Researcher: The target is a bacterial DUF3795 domain-containing protein: MRIGSIDIEMFAPCGMNCTVCYKHCHTRKIQKPCSGCMQENKSKPVHCRKCRIKDCVQLKEITYCYQCGDFPCRLIRNLEKSYNSRYEESLVENSEIVREEGICNFLKIHSARYTCMECGGIVSLHDKVCTECGKRTR

The starting design is a 71-residue minibinder: GPLSAEVERAFARLRELAEEPSDKTYVMMLVDIYDLLKLNGDDTPENKKDLASEAEEVIEFLEKRRREAAQ

This is the structural model for those sequences.
């Protein structure tokens, strides 16, 4: 998969960039690509359809977790631990950048970090592998 | 419980079948999700059943691929 035009709906409530999420950008045939956390549940993997973080922002009538007075809450801190240790990413930092610089600018800069230098394909955040050519990067 | 054992058996089978890096990535993400469910207190019978079912779909696909490669 290759990066297209910037879509602000690719920024998830939790701070994820759905453009570079493995579940979105993968080329496997066993599952349809996720359209993003902000999209309808039908496009999501089963385990993402019940995400408490996604449901919490809807319940609170906000769009993003950084808009909540409790941010970063226990659910966000638990997710952050996983992303820090497994993926070398900070969803909290992503949210702070969005707060300061806006969603469009964040997605542009963050997605550029996940563009394969060999072929221009999207490099998946979760395995650091280009979805087009299979080269491991980062 | 029996649903926890079902999830763990499915994950063990996935690890055995995951020969390609992309297969390993998918298994890692399912394990991460299960760990997060437990950490958040969300490992309900329904959520475990859903996770096991998702894993079984992938197991079926990988087993089919292995059989076809053996032909």
């Amino acid at each position: 998969m290759r990066i297209g035009s910037i879509d602000i709906e690719m920024f998830a409530p939790c701070g994820m960039n759905c453009t570079v999420c493995y579940k979105h950008c993968h080329t496997r045939k066993i599952q349809k690509p996720c359209s993003g956390c902000m999209q309808e549940n039908k496009s999501k993997p089963v385990h993402c359809r019940k995400c408490r973080i996604k449901d919490c922002v809807q319940l609170k009538e906000i769009t993003y977790c950084y808009q909540c007075g409790d941010f970063p809450c226990r659910l966000i801190r638990n997710l952050e631990k996983s992303y820090n240790s497994r993926y070398e990413e900070s969803l909290v930092e992503n949210s702070e950048i969005v707060r300061e610089e806006g969603i469009c600018n964040f997605l542009k800069i963050h997605s550029a970090r996940y563009t394969c230098m060999e072929c221009g394909g999207i490099v998946s955040l979760h395995d650091k592998v280009c979805t087009e050519c299979g080269k491991r990067t980062r | 419980g029996p649903l926890s054992a079902e999830v763990e058996r499915a994950f063990a089978r996935l690890r055995e079948l995951a020969e390609e890096p992309s297969d390993k990535t998918y298994v890692m993400m399912l394990v991460d999700i299960y760990d997060l469910l437990k950490l958040n207190g969300d490992d309900t019978p329904e959520n475990k059943k859903d996770l096991a079912s998702e894993a079984e779909e992938v197991i079926e696909f990988l087993e089919k691929r292995r059989r076809e490669a053996a032909q």

How does it sit?

Modeller: The structures and binding effects are all computed, not measured, and may be mistaken. Binder helix 2 lies along the target, with Thr25, Tyr26 and Met29 against target Tyr22, Ile33 against target His47, and Leu36 and Asn40 at target Asn78. Binder Asp32 and Asp35 pair with target Arg86. Helix 3 adds Glu46 and Asp50, which pair with target Lys50, and Glu54, which hydrogen-bonds to target His47.

Researcher: How do you rate Ser22→Phe in the binder: helpful, harmful or neutral?

Modeller: Neutral, by prediction. On helix 2, serine makes a backbone hydrogen bond with target Tyr22, whereas phenylalanine lies against target Tyr22, His26, Lys29 and Ile30. Binder Thr25 and Tyr26 lose hydrogen bonds, perhaps cancelling the gain. The start remains the working design.

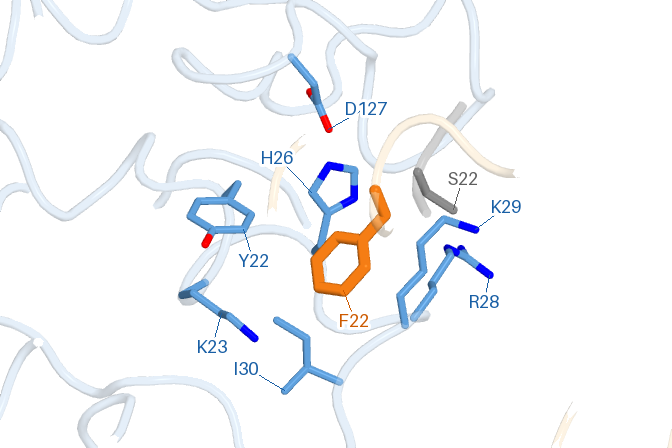
Ser22→Phe near target Tyr22, His26, Lys29 and Ile30, with the old side chain gray, the new one orange and target residues blue. Here and below, any dashes link polar atoms that lie close in one sampled model; a bond that most other predictions lack is treated as absent in the text.

Researcher: Does Asp42→Pro do anything to binding?

Modeller: Yes, it weakens predicted binding. This loop position still touches target Arg52, but proline cannot keep aspartate's salt bridge to it, which probably explains the loss.

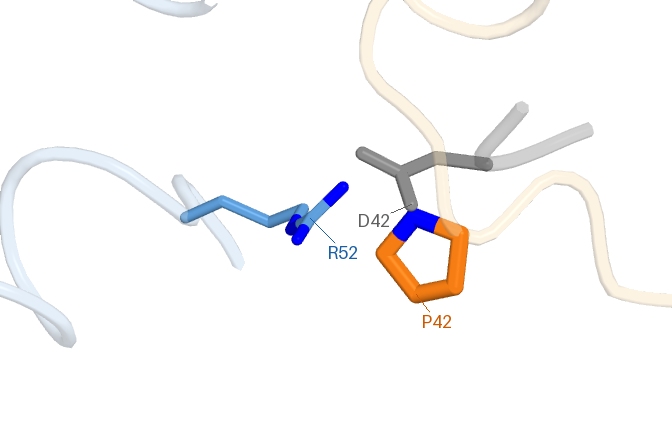
Asp42→Pro beside target Arg52.

Researcher: Would Ser22→Glu + Asp50→Trp disrupt binding?

Modeller: Yes, binding is expected to suffer. Glu22 gains a salt bridge to target Arg28. Trp50 rests against target Val46, His47 and Lys50, but the Lys50 salt bridge goes, as does binder Glu54's hydrogen bond. Those losses may outweigh the gains, though either substitution could be responsible.

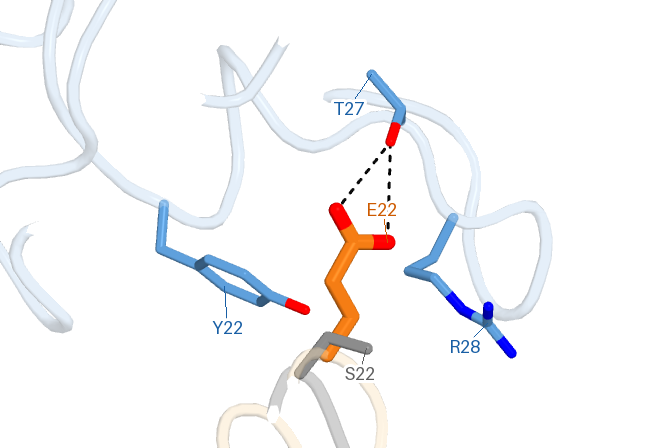
Ser22→Glu near target Tyr22 and Arg28.

Researcher: Would you keep the Phe61→Leu variant or drop it?

Modeller: Either way; modelled binding hardly shifts. The helix 3 phenylalanine touches target Ile30, while leucine finds no lasting partner, so that contact seems dispensable. The working design stays unchanged.

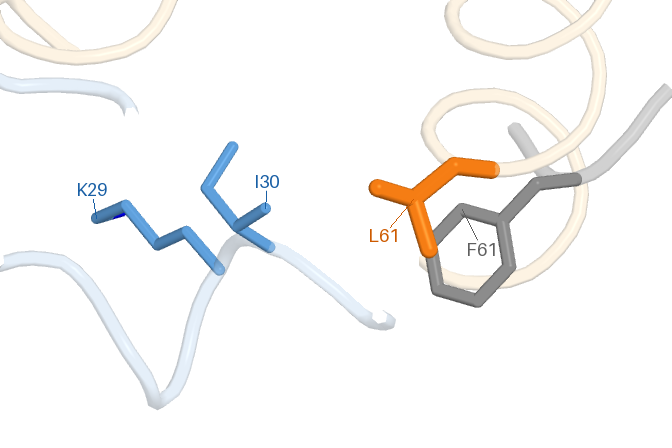
Phe61→Leu near target Lys29 and Ile30.

Researcher: Does Leu36→Gln help, hurt or do neither?

Modeller: Neither, in the prediction. Glutamine preserves leucine's contact with target Leu79 and replaces packing against target Asn78 with a hydrogen bond to its backbone. It looks like an even trade, and leucine stays.

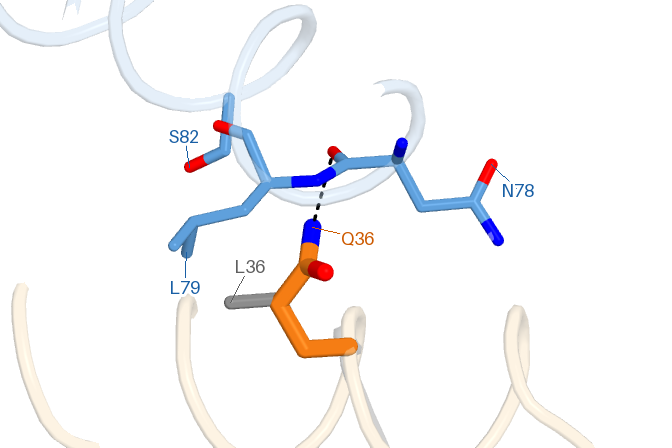
Leu36→Gln beside target Asn78, Leu79 and Ser82.

Researcher: Does Asp32→Met + Leu39→Glu affect binding at all?

Modeller: Yes, it strengthens predicted binding. Position 32 gives up its salt bridge to target Arg86 and hydrogen bond to target Tyr87, and methionine settles against target Ser82, Tyr83, Arg86 and Tyr87. A flexible nonpolar chain plausibly suits those aromatic rings. Glu39 retains leucine's contacts with target Arg74 and Asn78 and adds a salt bridge to target Lys81. Both enter the working design, and neither can be credited alone.

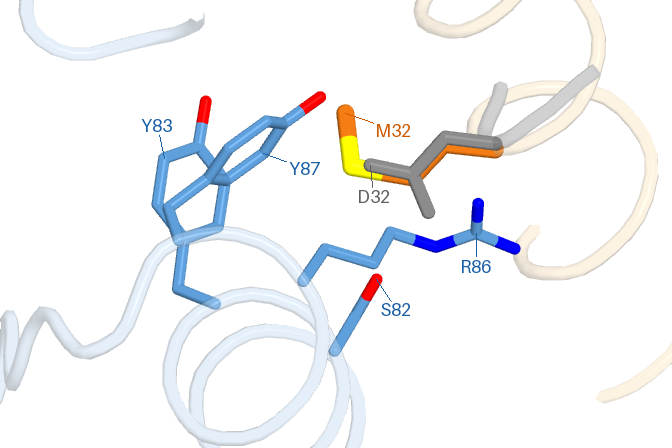
Asp32→Met among target Ser82, Tyr83, Arg86 and Tyr87.

Researcher: Would Ile33→Gln interfere with binding?

Modeller: Yes, the predicted disruption is severe. Both side chains touch target His47, so the contacts don't explain it. Possibly a polar amide is costly to bury there.

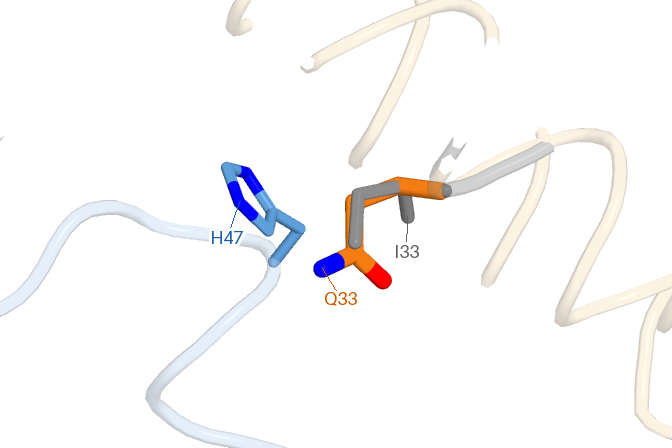
Ile33→Gln beside target His47.

Researcher: Keep or drop Asn40→Asp + Glu57→Asp?

Modeller: Drop it; computed binding suffers badly, and the variant cannot be placed reliably on the target. In the working design, Asn40 touches target Leu75 and hydrogen-bonds to target Asn78, while Glu57 on helix 3 only grazes target Gln31. Losing asparagine's hydrogen-bond donor is a plausible cause, but the two effects aren't separated.

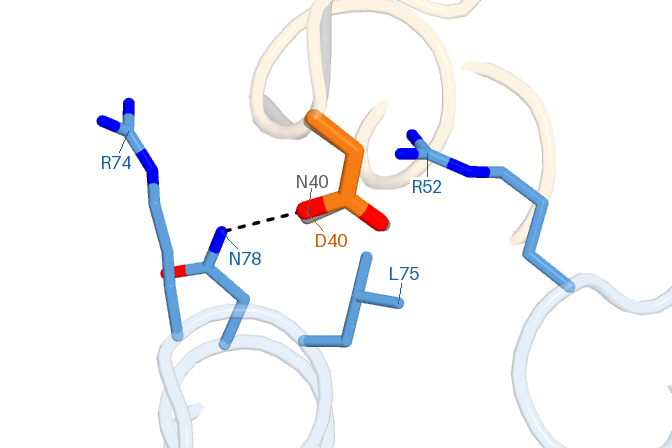
Asn40→Asp near target Leu75 and Asn78.

Researcher: How would you rate Glu20→Asp?

Modeller: It is predicted to hurt. This loop glutamate has no stable partner, and the shorter aspartate gains a salt bridge to target Lys29. Binder Ser22 also gains a hydrogen bond to target Tyr22, while binder Tyr26 loses one to target Gln31. These changes don't clearly account for the decline.

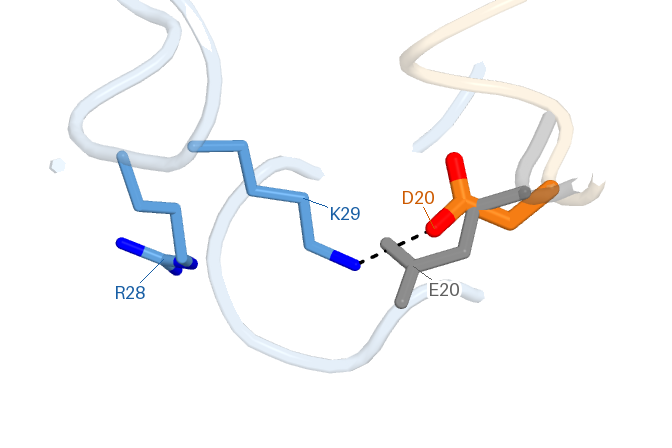
Glu20→Asp near target Arg28 and Lys29.

Researcher: Does Thr25→Ala make any difference to binding?

Modeller: Yes, modelled binding strengthens. Alanine still touches target Tyr22 and His126 but loses threonine's packing and hydrogen bond with target Asp127. Binder Ser22 and Tyr26 lose hydrogen bonds too. In return, binder Pro21 meets target Asp127 and Val129, and binder Glu20 pairs with target Lys29. The smaller side chain may let this end of helix 2 seat better. Ala25 joins the working design.

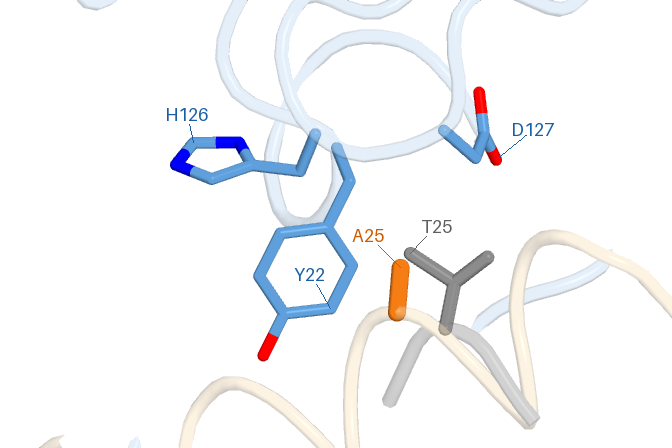
Thr25→Ala beside target Tyr22, His126 and Asp127.

Researcher: Would Ala25→Leu disrupt binding?

Modeller: Yes, greatly, according to the prediction. Leucine keeps alanine's partners and reaches target Asp127, but binder Pro21 loses target Asp127 and Val129, and binder Ser22 loses target His26. With threonine also trailing alanine, bulk here seems to prop the helix end away.

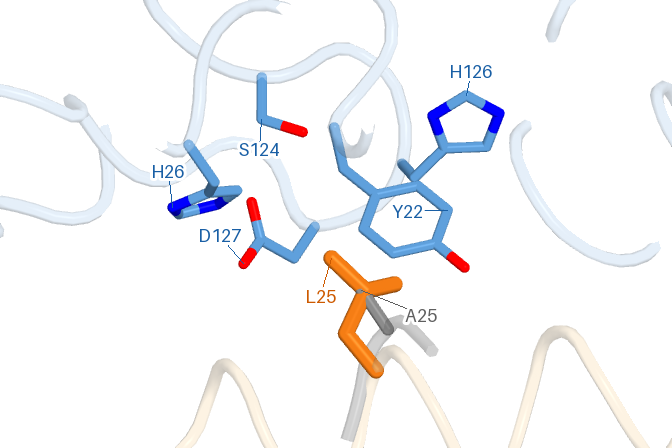
Ala25→Leu near target Tyr22, His26, His126 and Asp127.

Researcher: Would you keep Glu54→Val?

Modeller: Drop it; predicted binding falls sharply, leaving no trustworthy bound arrangement. Glutamate lies against target Val46 and His47 and hydrogen-bonds to both the side chain and backbone of that histidine. Valine's short nonpolar side chain can make neither bond, so helix 3 probably loses an anchor.

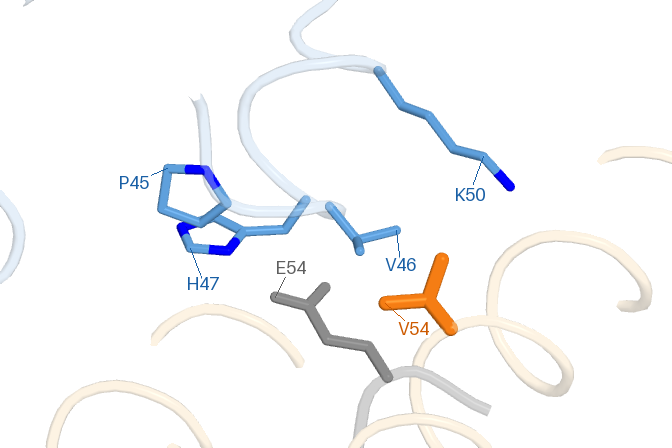
Glu54→Val near target Val46 and His47.

Researcher: Is Met32→Asp + Glu39→Leu helpful, harmful or neutral?

Modeller: Very harmful, as modelled. This restores both starting residues. Asp32 recovers its polar bonds to target Arg86 and Tyr87 and hydrogen-bonds to target Ser82, but lacks methionine's packing against target Ser82 and Tyr83. Position 39 exchanges contact with target Asn78 for a backbone hydrogen bond with target Arg74. The result supports Met32 and Glu39, again only as a pair.

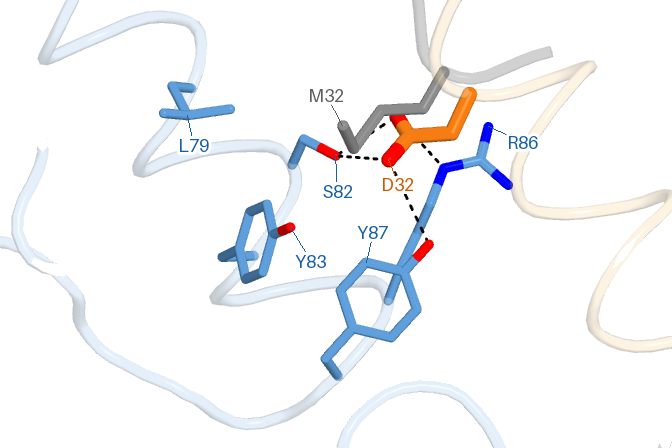
Met32→Asp among target Ser82, Tyr83, Arg86 and Tyr87.

Researcher: Does Asp50→Lys + Phe61→Gln change binding?

Modeller: Yes, expected binding is much weaker, and how the variant would sit is uncertain. Lysine replaces the acid paired with target Lys50, inviting repulsion, while glutamine replaces a ring touching target Gln31. Since leucine is tolerated at 61, the charge reversal is the likelier cause, though it isn't isolated.

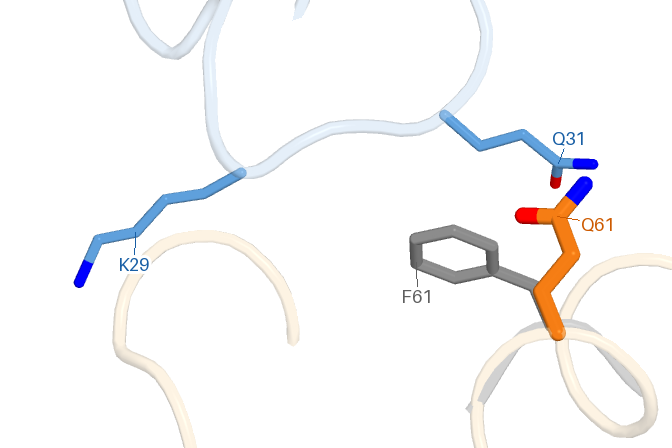
Phe61→Gln near target Lys29 and Gln31, with the variant overlaid on the working design's pose.

Researcher: Would Tyr26→Val + Glu39→His disturb binding?

Modeller: Yes, computed binding declines. Valine keeps tyrosine's contact with target Tyr22 but misses target Lys23, and histidine only brushes target Asn78, where glutamate packs. Binder Met29 also loses target His47. Thinner packing at either site could be responsible.

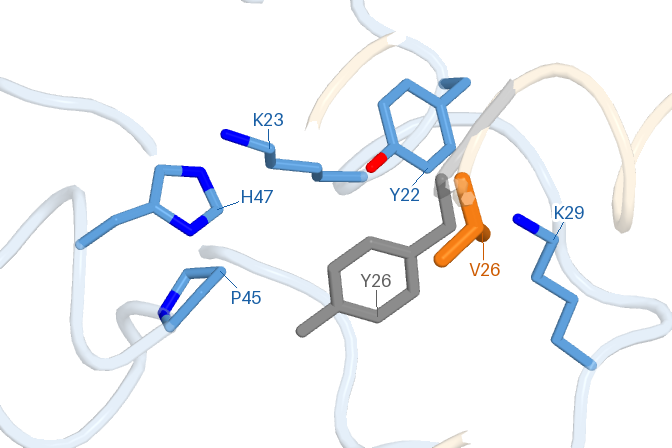
Tyr26→Val near target Tyr22, Lys23 and His47.

Researcher: Is Glu57→Ala one to keep or drop?

Modeller: Either; predicted binding is about the same. Glutamate scarcely reaches target Gln31 and alanine has no persistent contact, so there seems little to lose. The working design retains glutamate.

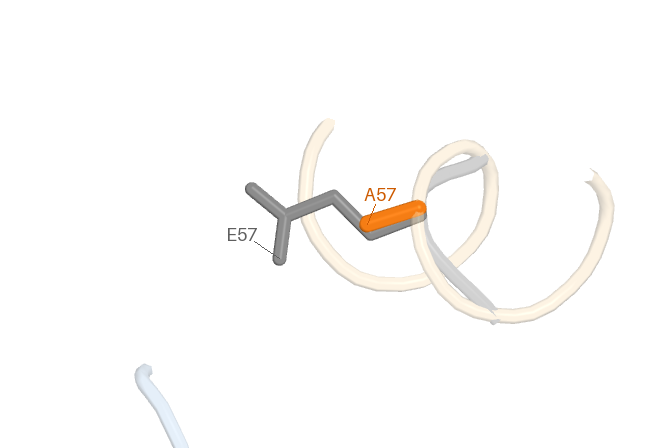
Glu57→Ala, with no target residue close enough to draw.

Researcher: How do you rate Ser22→Phe on the present working design?

Modeller: It helps predicted binding and is carried forward. Serine now touches only target His26, while phenylalanine spans target Tyr22, His26, Lys29 and Ile30. Binder Ala25 also gains target Asp127, and binder Tyr26 gains target His47. The ring has the same partners as in the earlier, neutral variant, but the hydrogen bonds lost there from binder positions 25 and 26 are already gone. Its packing may therefore come at less cost.

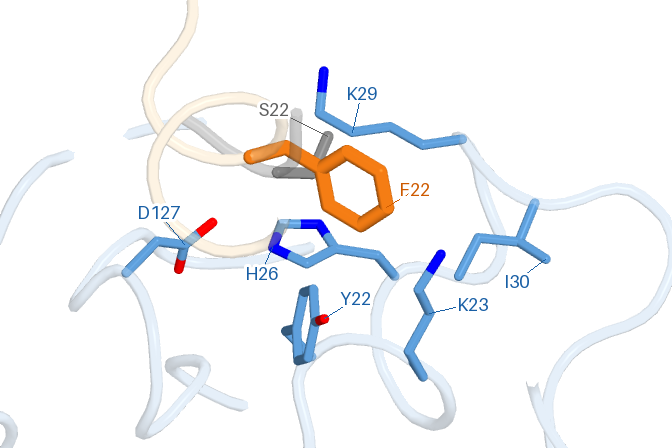
Ser22→Phe near target Tyr22, His26, Lys29 and Ile30.

Researcher: Which design comes out best overall?

Modeller: The one carrying Ser22→Phe + Thr25→Ala + Asp32→Met + Leu39→Glu, predicted to bind far better than the start and with a confidently modelled interface: GPLSAEVERAFARLRELAEEPFDKAYVMMLVMIYDLLKENGDDTPENKKDLASEAEEVIEFLEKRRREAAQ

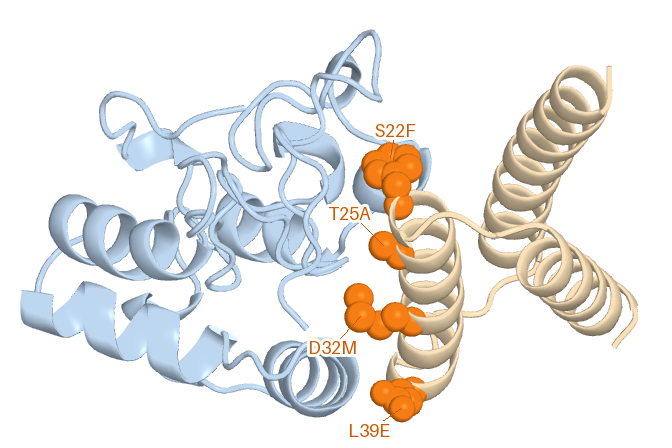
The final complex, with the target pale blue, the binder pale orange and side chains that differ from the start as orange spheres.

Researcher: What does this target want from a binder?

Modeller: The predictions favor close, largely nonpolar packing along helix 2. That means a small residue at binder position 25, facing target Tyr22 and His126, together with an aromatic ring at binder position 22. They favor binder Ile33 against target His47, and binder Met32 by target Tyr83 and Arg86 in combination with binder Glu39. Binder Tyr26 and Asn40 look worth preserving, though that evidence comes from paired substitutions.

Beyond that helix, they favor acids: binder Asp42 for target Arg52, binder Glu54 for target His47, and probably binder Asp50 for target Lys50. Binder positions 36, 57 and 61 each tolerate at least one replacement. The things to avoid in the binder are bulk at 25, a polar amide at 33, and removing or reversing those acidic charges.